User: The target is a DoxX family membrane protein from the Terrabacteria group.

Target sequence: MTRPHLSRSALAMASLFVFTGTAHFVRPGLFDQVVPPGTPMSARSATLISGAAELAGGLGLLWSPTRPAAHWGLLALLAAVFPANVFMAQHPERYGLPAWALWARLPLQPLLMWLVWRAGRSAD

Starting minibinder: LSEFHLFYFKALELAEGRIRRAQRRRRLAEEAERLPPEERRRILEAIRREAEAEAGNPEEALFIALAMPKGGFQ

Predicted structure:
Amino acid sequence: MTRPHLSRSALAMASLFVFTGTAHFVRPGLFDQVVPPGTPMSARSATLISGAAELAGGLGLLWSPTRPAAHWGLLALLAAVFPANVFMAQHPERYGLPAWALWARLPLQPLLMWLVWRAGRSAD
Amino acid sequence: LSEFHLFYFKALELAEGRIRRAQRRRRLAEEAERLPPEERRRILEAIRREAEAEAGNPEEALFIALAMPKGGFQ
């Protein structure tokens, strides 16, 4: 059997983003609540747009012609939401979580971005 | 995979509950500013006790924080 174009890491990332993207449409209420107040659109719009972006990006990783665009699109998405994660860590009282937990999760964002970048390299 | 699905949605459910209670505590604290000092103190102390009880479960807090959406755009 020849080695597939789709690496295990690309499949893992695609599965993650398809799953989390779908979750935005299944349970949008929670995602609405984590939209920062400075966002220039309604919370529901932000939830649905980001969910669609995650779903499209995840699915795009599964298809060879769309995989490069999906990798860059997902990296751009993760970079765009990082300020929202900083906002959450700065305002733990809004989320009912301790500040240490919200600050501790911030490094996971660059790690996830690195994993997405790796998934793009492995697929090609 | 099905176990992953259960953990993820469980964490989202717990996160939603924490956010809802935090918002309620915030509103109660704002409303309490209009009350006499003795009643305001009692309400603020109840709010503090609830928040401290939630902070006393660090494993749950980490579980929720890891699964929680990363802002409105994920």

All structures and effects on binding here are computed predictions, not measurements.

For the first trial, how would you describe the impact of lysine in place of the binder's Tyr8 and serine in place of its Gly71?

Expert: Negative, most likely. Tyr8 rests against target Phe19, while Gly71 only grazes the target. The variant cannot be placed reliably, so its contacts offer no explanation. The starting design remains the parent.

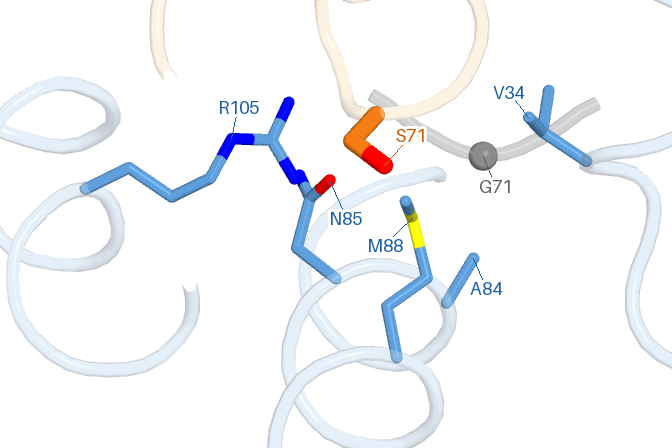
Serine in place of Gly71, overlaid on the parent's pose near target Val34, Asn85 and Met88, with the old residue gray, the new orange and the target blue. In every panel, a dashed line is a polar contact in that particular model; the text counts only contacts that most of the models share.

User: Suppose I introduce valine in place of Ala61. What happens to binding?

Expert: Predicted binding increases. In helix 3, alanine meets target Pro98, while valine also reaches Trp100, probably covering this nonpolar patch better. Elsewhere, binder Phe4 gains target Phe19 and binder Ala65 loses target Ala101. This becomes the parent.

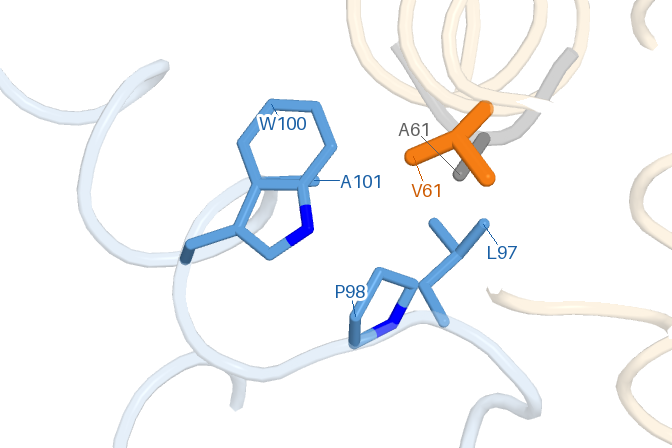
Valine in place of Ala61, beside target Pro98 and Trp100.

User: With leucine in place of Arg26 and proline in place of Lys70, would binding get stronger?

Expert: Yes, it is predicted to. In helix 1, Arg26 sits near the target's similarly charged Arg94, whereas leucine lies against Glu93 and Arg94. In the binder's tail, Lys70 makes only glancing contacts, but proline nestles against target Val34, Val81, Ala84 and Met88, with a backbone hydrogen bond to Asn85. Less repulsion, better packing or both may be responsible. Both mutations carry forward.

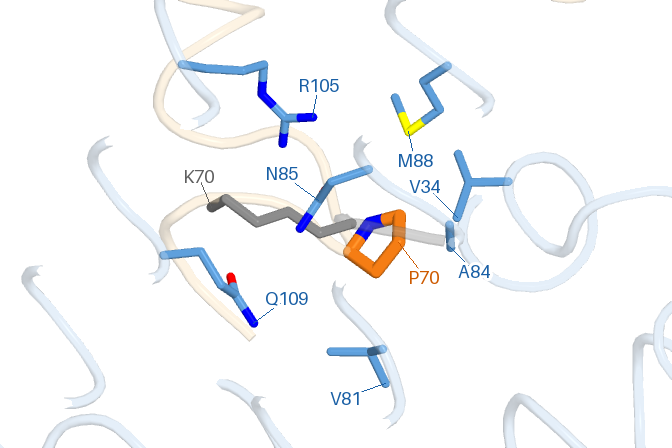
Proline in place of Lys70, among target Val34, Val81, Asn85 and Met88.

User: What's the likely effect of methionine in place of Leu12 and lysine in place of Leu26?

Expert: Likely a loss in binding. Methionine keeps Leu12's contacts with target Leu30 and Phe31, but lysine lets go of target Glu93 and Arg94. Restoring a positive charge there is a plausible cause, though this trial does not isolate it. The parent stays.

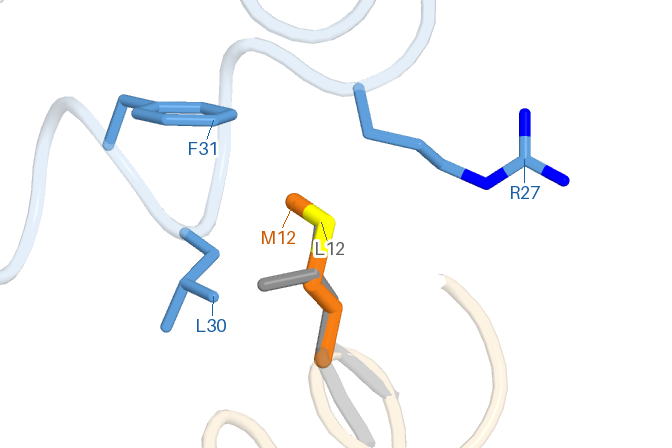
Methionine in place of Leu12, near target Arg27, Leu30 and Phe31.

User: Is phenylalanine in place of Leu12 predicted to strengthen or weaken binding?

Expert: Predicted to weaken it greatly. The ring keeps target Leu30 but trades Phe31 for Ala23. Binder Met68 also loses target Met88 and Leu97, and binder Pro69 loses target Leu30, suggesting that the rigid ring displaces the tail. Leucine stays.

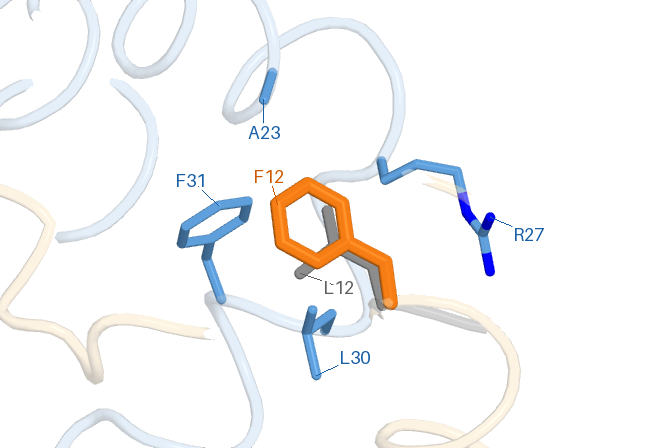
Phenylalanine in place of Leu12, near target Ala23, Leu30 and Phe31.

User: How would you describe the impact of methionine in place of Leu12 with aspartate in place of Ala65?

Expert: Negligible, most likely. Methionine adds target Arg27 to leucine's contacts. Aspartate keeps alanine's backbone hydrogen bond to target Arg105, adds a salt bridge to it, and touches Leu97 and Ala101. Contacts lost by binder Phe9 and Arg18 may offset these gains. Neither mutation is kept.

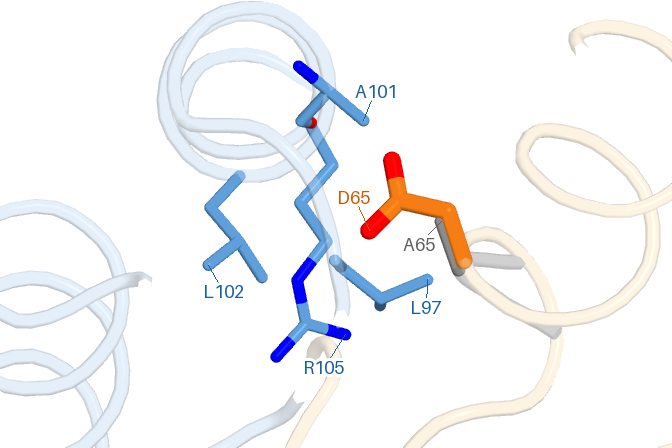
Aspartate in place of Ala65, near target Leu97, Ala101 and Arg105.

User: What happens with leucine in place of Ala22 and asparagine in place of Gln74?

Expert: Predicted binding decreases sharply. Ala22 only skims target Glu93 through Gly96, and Gln74 is just as loosely engaged. The variant's position is too uncertain to reveal a cause. The parent stands.

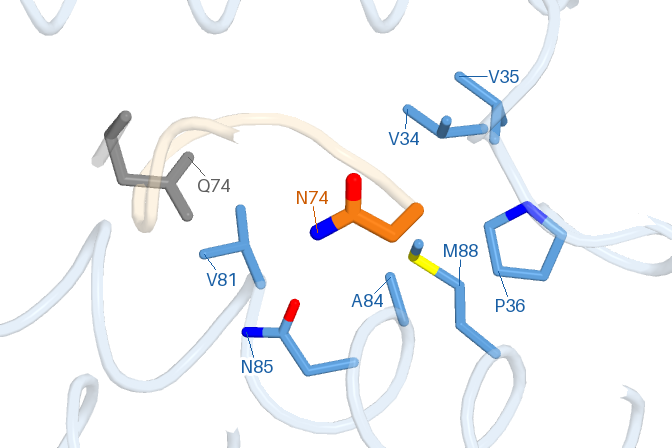
Asparagine in place of Gln74, overlaid on the parent's pose near target Val34, Val81 and Asn85.

User: If the binder carried tyrosine in place of Arg18, would binding get stronger?

Expert: No, it is expected to weaken. Arginine lies along target Gly96 and Leu97 and hydrogen-bonds to the Gly96 backbone. Tyrosine retains only Leu97, so this target loop seems to suit a long, flexible hydrogen bond donor. Arginine stays.

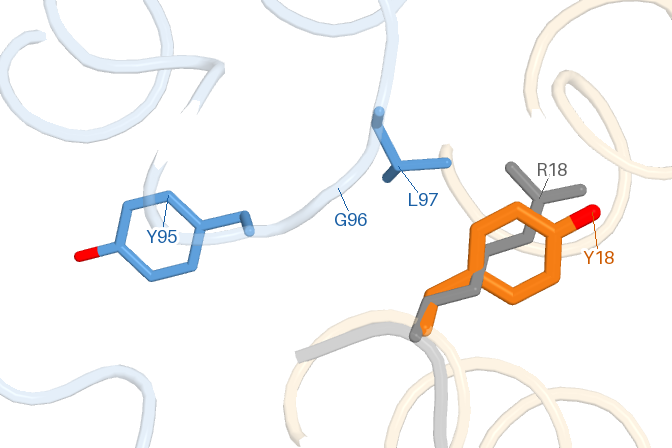
Tyrosine in place of Arg18, beside target Tyr95, Gly96 and Leu97.

User: What's the likely effect of valine in place of Ala65 and isoleucine in place of Pro70?

Expert: Likely a loss in binding. Valine touches target Ala101 and Arg105 but lacks alanine's backbone bond to Arg105. Isoleucine keeps the bond to target Asn85 yet leaves proline's nonpolar patch for target Leu108 and Gln109. Either change could be costly, and neither is kept.

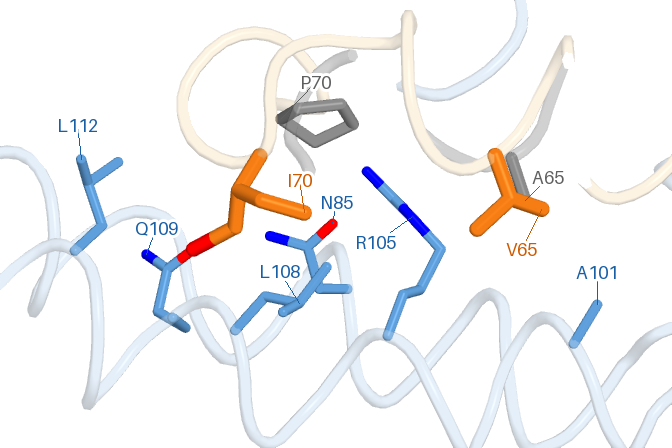
Isoleucine in place of Pro70 and valine in place of Ala65, near target Asn85, Arg105 and Leu108, with the parent overlaid on the new pose.

User: Is valine in place of Ile64, with proline in place of Gln74, predicted to strengthen or weaken binding?

Expert: Predicted to strengthen it greatly. Valine touches target Leu97, as isoleucine does. Where glutamine only brushes the surface, proline settles against target Phe17, Leu78 and Leu112, and binder Pro70 and Gly71 gain backbone hydrogen bonds to target Gln109. The tail appears better anchored, although valine may contribute too. Both mutations enter the parent.

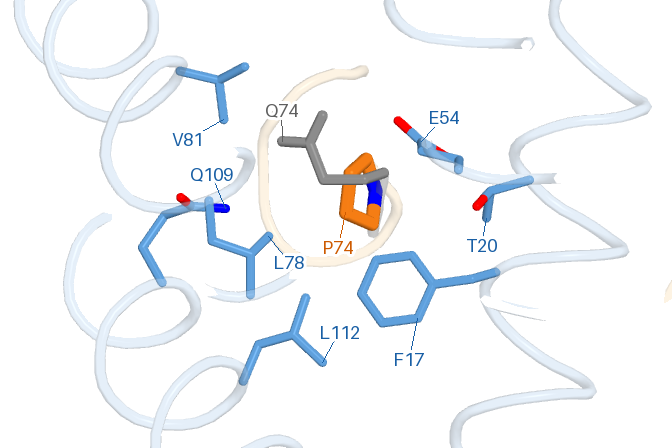
Proline in place of Gln74, among target Phe17, Leu78 and Leu112.

User: How would you describe the impact of tyrosine in place of Val64?

Expert: Strongly negative, most likely. Tyrosine keeps little of valine's contact with target Leu97, and binder Met68 loses that residue too. New polar bonds from binder Glu16 and Gln23 apparently cannot compensate. The ring is probably too bulky for a site that accepts valine or isoleucine. Valine stays.

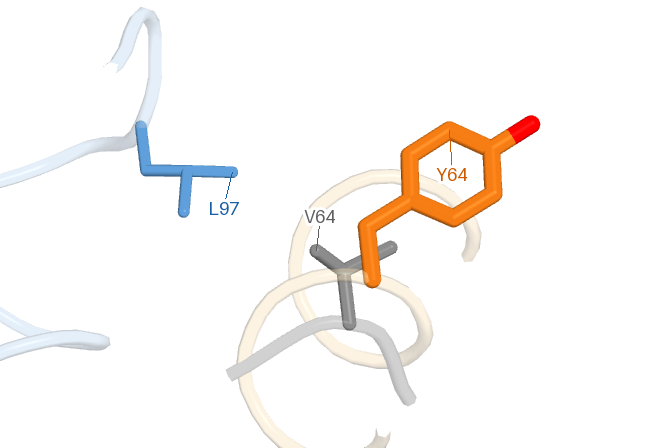
Tyrosine in place of Val64, beside target Leu97.

User: Suppose I introduce arginine in place of Phe4 and tyrosine in place of Leu62. What happens?

Expert: Modelled binding decreases. Arginine gives up Phe4's contact with target Phe19, while tyrosine meets target Trp100 as leucine does. The tail's backbone bonds to target Gln109 also disappear. Losing the aromatic pairing may matter, but the mutations are not separated. Both are dropped.

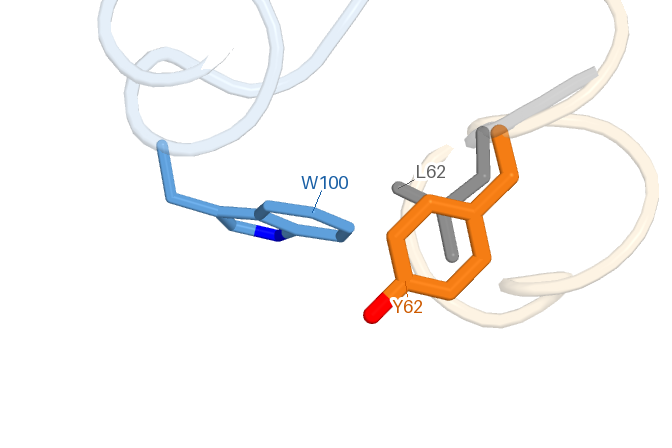
Tyrosine in place of Leu62, beside target Trp100.

User: With histidine in place of Pro70 and tyrosine in place of Gly72, would binding get stronger?

Expert: No, it is predicted to weaken greatly. Pro70 sits against target Val81 and Asn85, with backbone bonds to Asn85 and Gln109, and histidine merely grazes them. Tyrosine, like Gly72, makes little contact. Replacing a rigid proline and a flexible glycine may reshape the tail. The parent is unchanged.

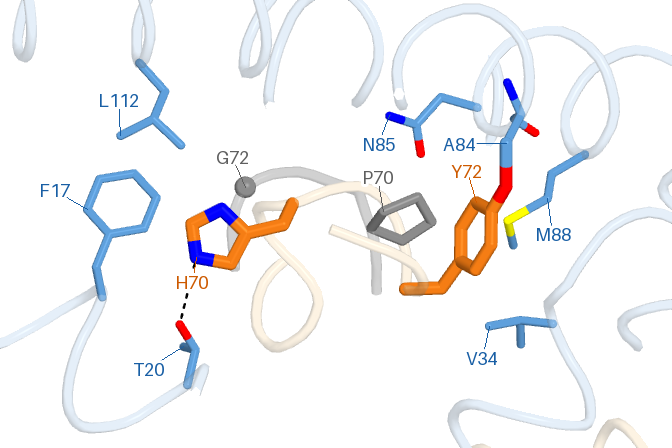
Histidine in place of Pro70 and tyrosine in place of Gly72, near target Val34, Ala84 and Asn85.

User: What's the likely effect of arginine in place of Leu6 and glutamine in place of Pro74?

Expert: Likely a loss in binding. Neither residue at position 6 consistently reaches the target. Glutamine swaps proline's nonpolar contacts for a hydrogen bond to target His24, and the tail's bonds to target Gln109 vanish, suggesting a looser anchor. Neither mutation is kept.

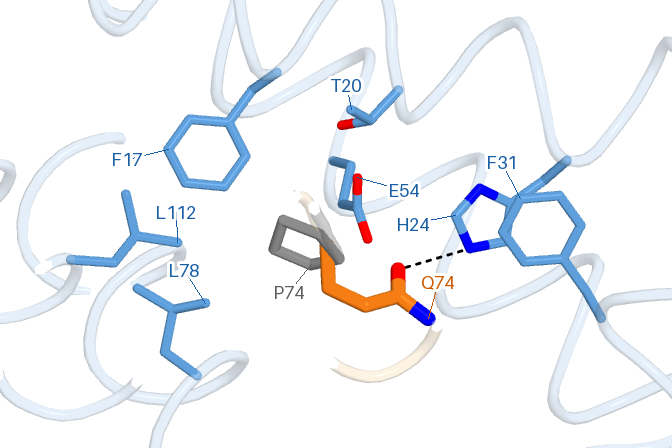
Glutamine in place of Pro74, near target Phe17, His24 and Leu78.

User: Is phenylalanine in place of Pro74 predicted to strengthen or weaken binding?

Expert: Predicted to weaken it greatly. Phenylalanine meets target Thr20 instead of Phe17, Leu78 and Leu112, and binder Gly71 loses its bond to target Gln109. This lone mutation suggests that proline's compact shape matters beyond its being nonpolar. Proline stays.

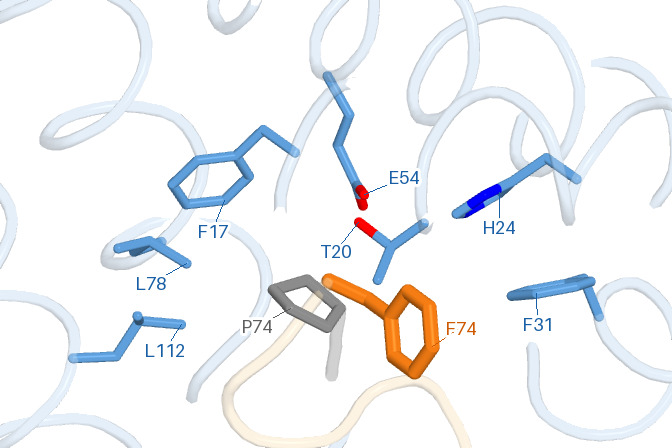
Phenylalanine in place of Pro74, near target Phe17, Thr20 and Leu112.

User: How would you describe the impact of serine in place of Arg34 and glutamine in place of Pro74?

Expert: Negative, most likely. Binder position 34 has no lasting contact either way. Glutamine hydrogen-bonds to target His24 and Glu54 and touches Phe31, but that seems a poor exchange for proline's contacts and the tail's bonds to target Gln109. The parent stands.

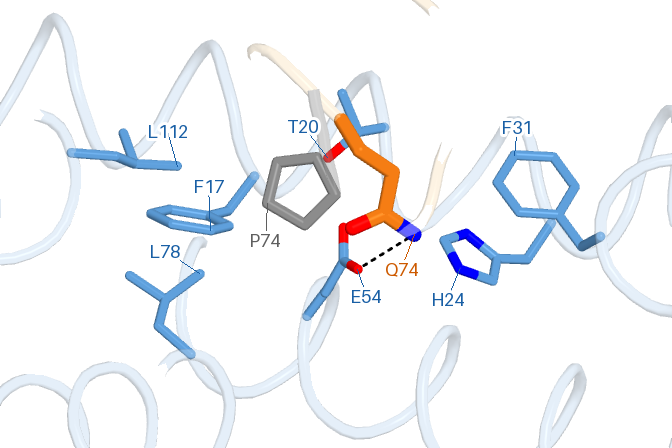
Glutamine in place of Pro74, near target His24, Phe31 and Glu54.

User: What happens with arginine in place of Leu26 and aspartate in place of Val64?

Expert: Predicted binding decreases sharply. Unlike leucine, arginine forms a salt bridge with target Glu93, but it also brings positive charge beside Arg94. Aspartate nearly loses valine's contact with target Leu97, a poor partner for a charged group. Either mismatch could contribute, and both mutations are dropped.

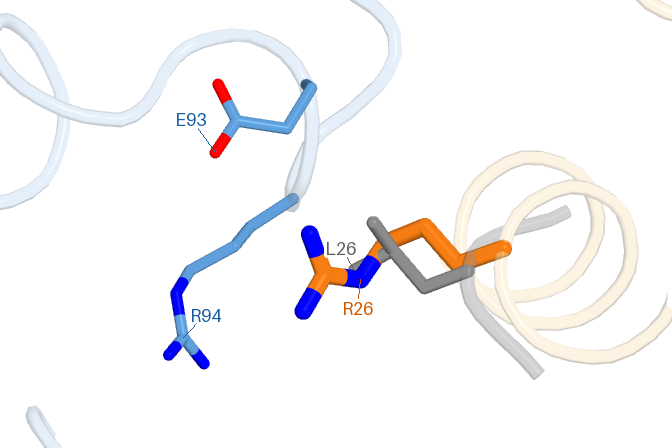
Arginine in place of Leu26, beside target Glu93 and Arg94.

User: If the binder carried alanine in place of Val61 and glutamine in place of Pro74, would binding get stronger?

Expert: No, it is expected to weaken greatly. Alanine keeps target Pro98 but loses Trp100. Glutamine leaves proline's site for target His24, Phe31 and Glu54, and the bonds to Gln109 disappear again. The drop exceeds those in the other trials restoring glutamine, consistent with valine's earlier benefit. The parent stays.

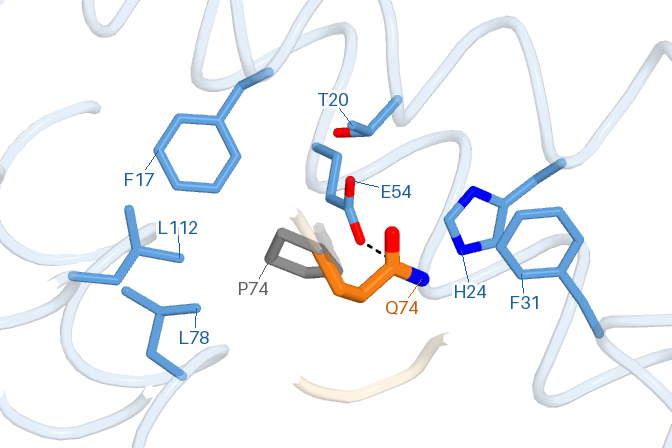
Glutamine in place of Pro74, among target Phe17, His24, Phe31 and Glu54.

User: Which design is best overall, and what does this target want from a binder?

Expert: The design from the tenth trial, predicted to bind far better than the start. It carries Leu26, Val61, Val64, Pro70 and Pro74.

Final sequence: LSEFHLFYFKALELAEGRIRRAQRRLRLAEEAERLPPEERRRILEAIRREAEAEAGNPEEVLFVALAMPPGGFP

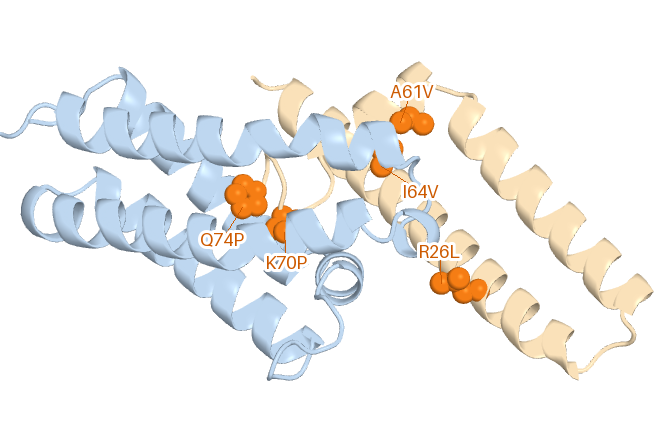
The final complex, with the target pale blue, the binder pale orange and side chains that differ from the start as orange spheres.

The predictions favor a largely nonpolar interface with closely matched side chain sizes. On helix 1, that means aromatics at 4, 8 and 9 around target Phe19, leucine at 12 against target Leu30 and Phe31, arginine at 18 for the target's Gly96 backbone, and probably uncharged leucine at 26 beside target Arg94. On helix 3, valine suits position 61, against target Pro98 and Trp100, and position 64, against target Leu97. In the tail, prolines at 70 and 74 cover nonpolar patches while the backbone bonds to target Asn85, Arg105 and Gln109.

The predictions most clearly disfavor the aromatic rings tried at 12, 18, 64 and 74. Paired mutations also argue, less directly, against positive charge at 26, negative charge at 64, and trading the tail's close fit for side chain hydrogen bonds.